Q: The target is an L,D-transpeptidase catalytic domain from Eubacteriales.

Target sequence: MIKNKLSRENDEILDYSMFNIDMVEFVNRNKIESKTKYLLITSLTNKYTYVFQRLNSKWDLMYKWRCTVGKPSTPTITGIFNINGRRTAFGTDKYMVKYATRIKDGYYYHSILYDSTGSYVIDDRLGVAISHGCIRLDTNNAKWIYYNIPDGTTVVIK

Starting nanobody sequence: QVQLVESGGGVVQTGDSLMLSCTVSGHTSGISEYGWFRQTPRKQREFVAAIMTVEGFTIYGNSVKGRFTVSRDNAKNMVYLRMNSLKPEDTAVYFCAVMTDGGYSDQKAKSYSYWGQGTQVTVSS

A: All structures and binding effects here are computed estimates, untested by experiment.

Q: Numbering each chain sequentially, what happens with E to Q at position 55 of the binder?

A: Computed binding goes down sharply, so the starting design remains the incumbent, the best so far. E55, in CDR2, hydrogen-bonds to the target's backbone at H132, G133 and C134, and to the H132 side chain. With glutamine, no reliable binding pose emerges. Its size is similar, which suggests that this loop needs the charge and paired acceptor oxygens of a carboxylate.

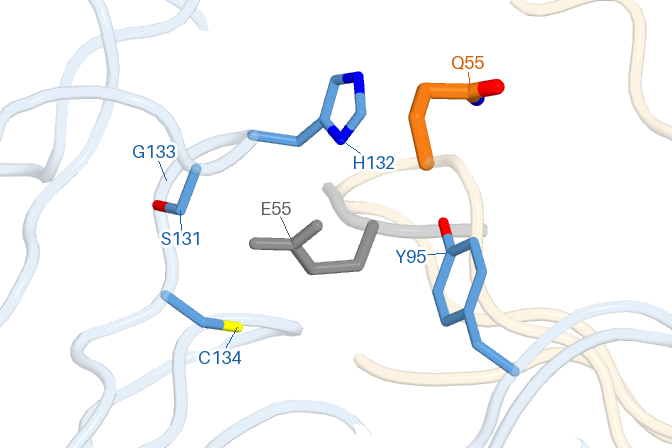
E to Q at position 55, with the old side chain gray, the new one orange, and target residues including H132, G133 and C134 blue. Dashes in these pictures mark polar contacts in a single prediction; some don't hold up in repeat predictions, and the text doesn't count them.

Q: What about V to G at position 54?

A: This replacement is predicted to weaken binding greatly, and valine stays. V54 rests against the target's G106, Y107 and G133, whereas the glycine variant cannot be placed with confidence. Removing the side chain probably sacrifices a close fit and loosens CDR2.

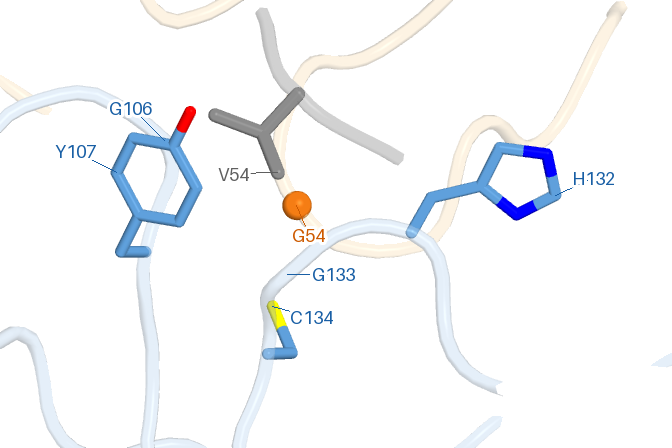
V to G at position 54, near target G106, Y107 and G133.

Q: And M to I at position 52?

A: Computed binding goes up, making this the incumbent. Methionine at this CDR2 position touches the target's R87 and F90, while isoleucine keeps only F90. The contacts alone do not explain the gain, though a less flexible side chain may be easier to settle against the aromatic ring.

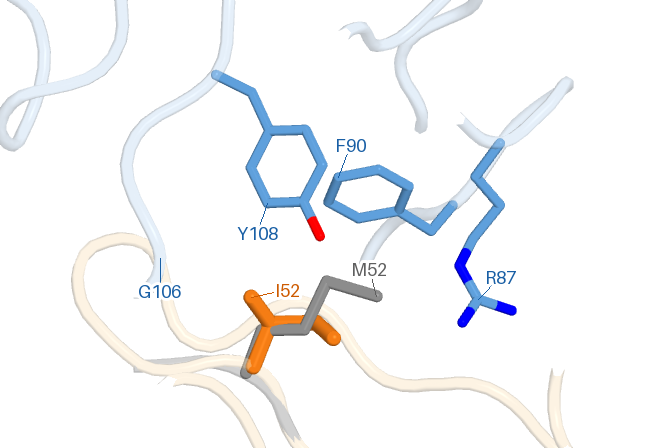
M to I at position 52, beside target R87 and F90.

Q: How does G to E at position 103 fare?

A: Computed binding is essentially unchanged, so the incumbent keeps glycine. The G103 backbone, in CDR3, hydrogen-bonds to target R102, but glutamate only grazes target N84. Meanwhile, binder G102 gains a backbone hydrogen bond to N84, and binder Y104 gains packing and a hydrogen bond with target R87. The loss and gains seem to cancel.

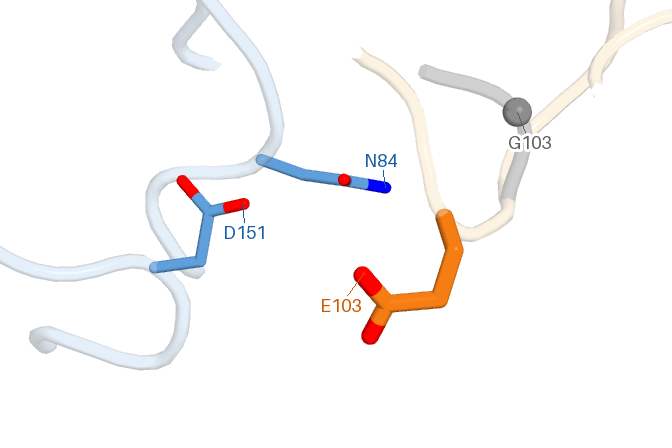
G to E at position 103, with target N84 and D151 and the old binder overlaid on the new pose.

Q: What does F to H at position 57 do?

A: It is predicted to weaken binding severely and is set aside. F57, in CDR2, lies against the target's F90, G91, Y95 and V97, a largely hydrophobic patch. Histidine leaves the pose uncertain, perhaps because its smaller, more polar ring covers that patch poorly.

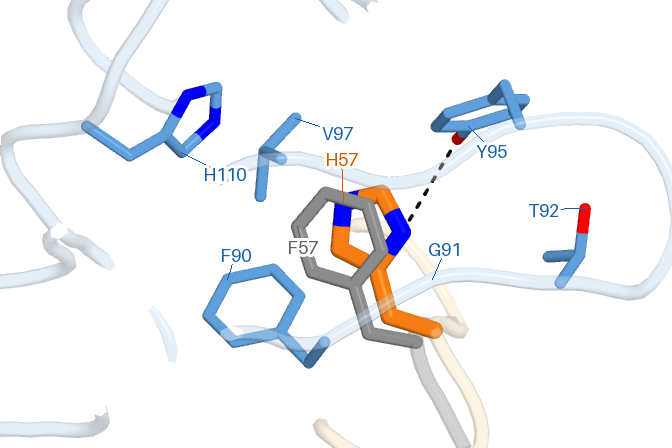
F to H at position 57, among target F90, G91, Y95 and V97.

Q: Suppose the step is V to M at position 54?

A: Computed binding goes far down, and the incumbent stands. No dependable arrangement replaces valine's contacts with target G106, Y107 and G133. Since both removing and lengthening the side chain hurt, this spot appears to suit valine's compact, branched shape.

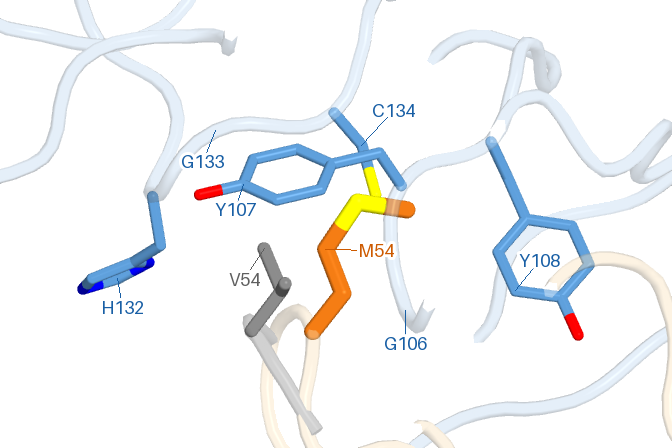
V to M at position 54, overlaid on the earlier pose beside target G106, Y107 and G133.

Q: What comes of F to I at position 57?

A: Computed binding goes down steeply, so phenylalanine remains. Its packing with target F90, G91, Y95 and V97 gives way to an unresolved pose. Isoleucine is also nonpolar, so hydrophobicity alone seems insufficient.

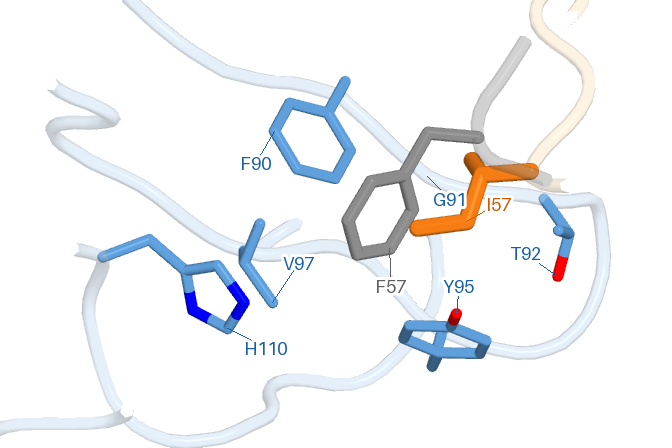
F to I at position 57, with target F90, Y95 and V97.

Q: And E to V at position 55?

A: Valine is predicted to weaken binding greatly and is not kept. The variant has no trustworthy pose, and its side chain cannot accept the hydrogen bonds that glutamate makes with the target's H132 to C134 loop. As with glutamine, the missing carboxylate is the likely cause.

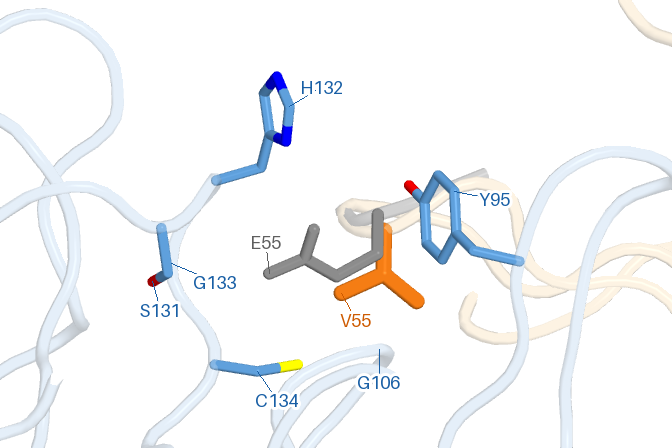
E to V at position 55, facing target H132, G133 and C134.

Q: In CDR1, what about E to Y at position 33?

A: Computed binding goes down by a wide margin, leaving the incumbent in place. E33 forms a salt bridge with target R87, and with tyrosine no convincing complex appears. Lost charge pairing, added bulk or both could be responsible.

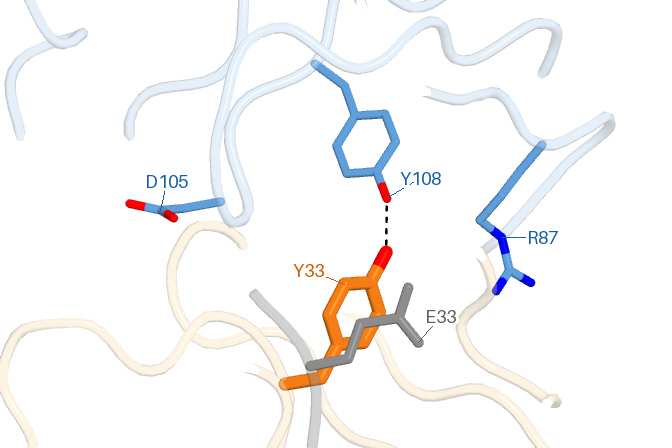
E to Y at position 33, near target R87, D105 and Y108.

Q: How does F to V at position 57 turn out?

A: This step is predicted to weaken binding drastically and is dropped. The binder's placement becomes uncertain, plausibly because valine is too short to span target F90, Y95 and V97 as the ring does.

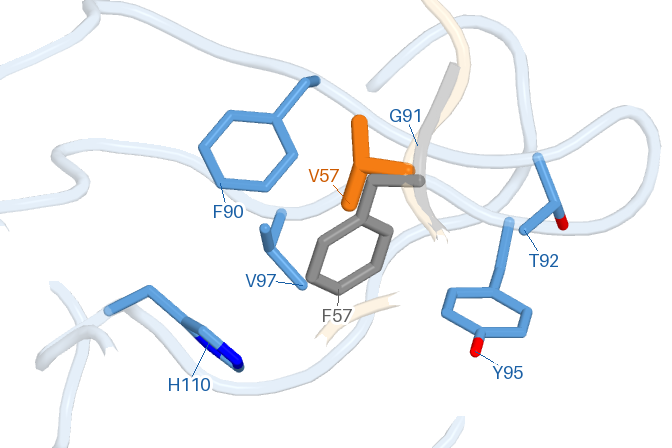
F to V at position 57, overlaid on the earlier pose with target F90, Y95 and V97.

Q: What follows from Y to D at position 104?

A: Computed binding holds about level, and tyrosine is retained. In the incumbent, this CDR3 residue leans on target G85, while aspartate only brushes target R87. The ring's contact apparently contributes little in this setting.

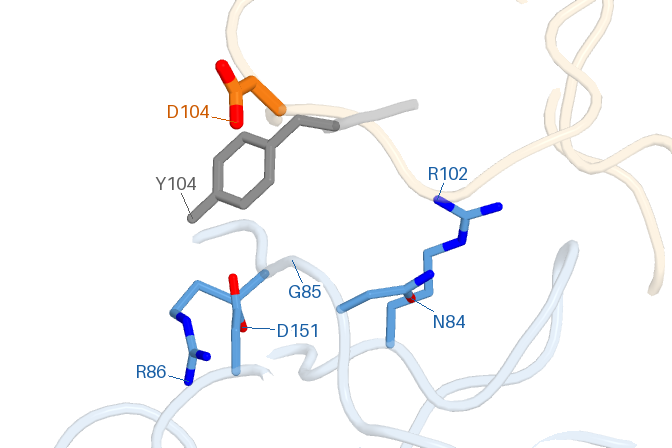
Y to D at position 104, with target N84, G85 and R86.

Q: And F to L at position 57?

A: With leucine, computed binding goes down heavily, so it is discarded. Phenylalanine's contacts with target F90, G91, Y95 and V97 again have no reliable counterpart. Alongside isoleucine and valine, this suggests that aliphatic side chains cannot stand in for a broad, flat ring.

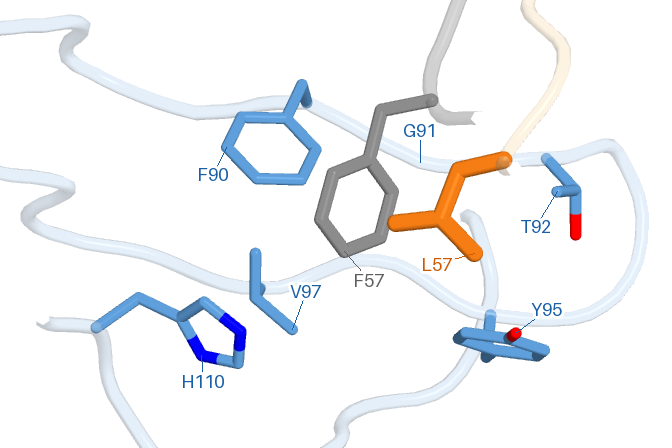
F to L at position 57, beside target F90, Y95 and V97.

Q: What about F to Y at position 57?

A: Tyrosine is predicted to strengthen binding, and it joins I52 in the incumbent. It preserves the packing with target F90, G91, Y95 and V97, and adds contact and a hydrogen bond with target H110. Binder I59 also gains contact with F90. The likely advantage is that the six-membered ring stays while its hydroxyl reaches a polar partner.

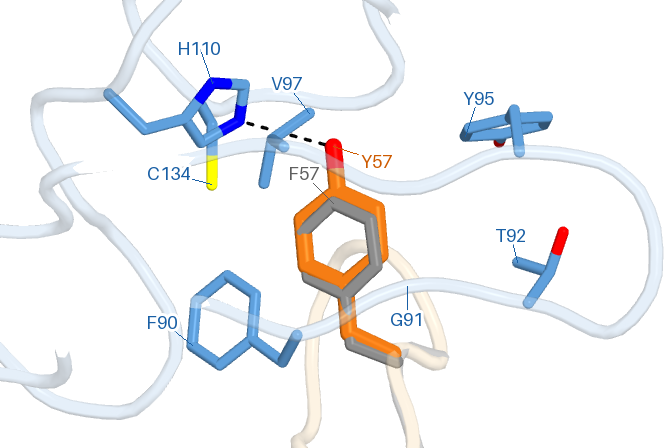
F to Y at position 57, with target F90, Y95, V97 and H110.

Q: What happens with G to L at position 56?

A: Computed binding goes down, and glycine stays. G56, in CDR2, lightly contacts target G91 and T92, whereas leucine finds no lasting partner, although binder S105 gains a backbone hydrogen bond to target R87. These contacts do not account for the decline; glycine may allow a loop shape that leucine strains.

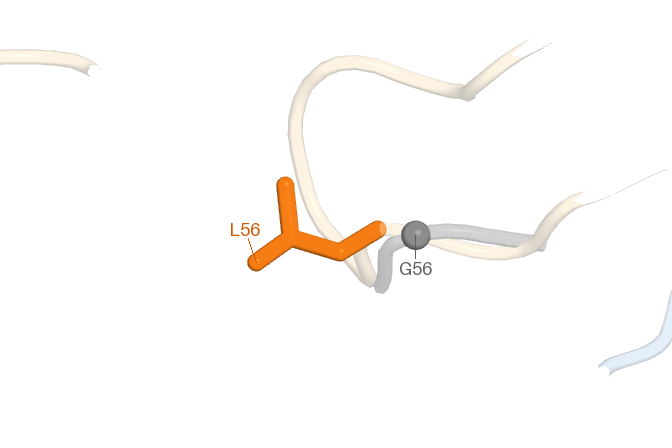
G to L at position 56, with no target residue near enough to show.

Q: How does S to D at position 105 fare?

A: Computed binding goes up, and the replacement enters the incumbent. Serine hydrogen-bonds to target R87 and Y108. Aspartate instead sits against target R87 and T88, hydrogen-bonding to both the backbone and side chain of T88.

Elsewhere in CDR3, new hydrogen bonds link binder D101 to target N84, the binder G103 backbone to the target R86 backbone, and binder Y104 to the target G85 backbone. Binder S32 and D101 lose their hydrogen bonds to target R102, and D101 loses a salt bridge with target K104. The benefit may therefore reflect the whole loop resettling, as well as aspartate's own bonds.

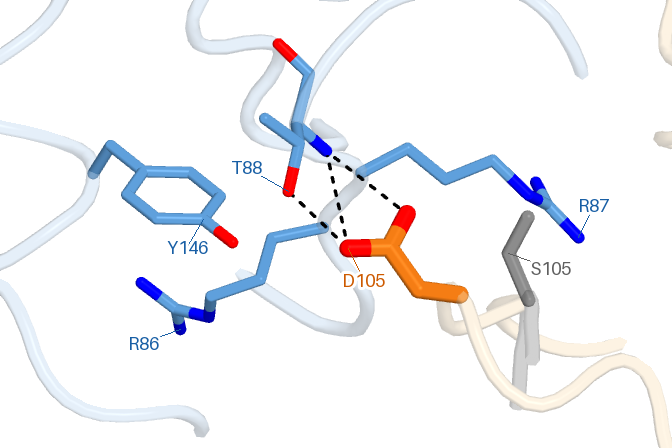
S to D at position 105, with target R86, R87 and T88 and the old binder overlaid on the new pose.

Q: Which design comes out best overall?

A: The one combining M to I at position 52, F to Y at position 57 and S to D at position 105. Together they are predicted to strengthen binding greatly over the start, and the interface is modeled with confidence.

Its sequence: QVQLVESGGGVVQTGDSLMLSCTVSGHTSGISEYGWFRQTPRKQREFVAAIITVEGYTIYGNSVKGRFTVSRDNAKNMVYLRMNSLKPEDTAVYFCAVMTDGGYDDQKAKSYSYWGQGTQVTVSS

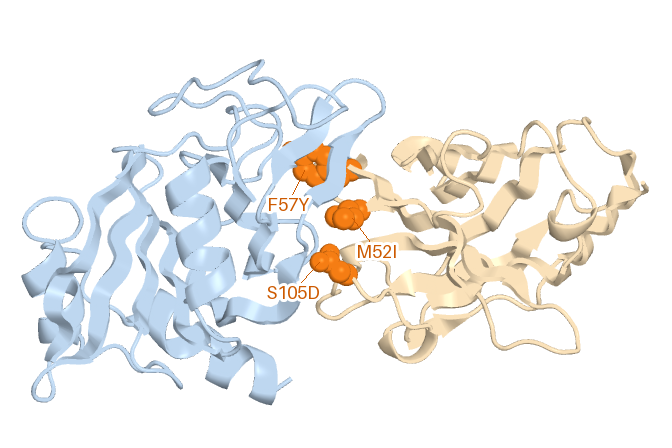
The whole final complex, with the target pale blue, the binder pale orange and the side chains that differ from the start as orange spheres.

Q: What does this target want from a binder?

A: The predictions favor an interface centered on CDR2: glutamate at position 55 for the target's H132 to C134 loop, compact valine at 54, isoleucine at 52 against target F90, and a six-membered aromatic ring at 57, preferably tyrosine to reach target H110. Around that core, they favor glutamate at 33 to pair with target R87 and aspartate at 105 to bond with target T88. Binder positions 103 and 104 look more tolerant, on the evidence of one replacement each.

They disfavor giving up the carboxylate at 33 or 55, shrinking or lengthening the side chain at 54, adding bulk at 56, and putting histidine or an aliphatic residue at 57.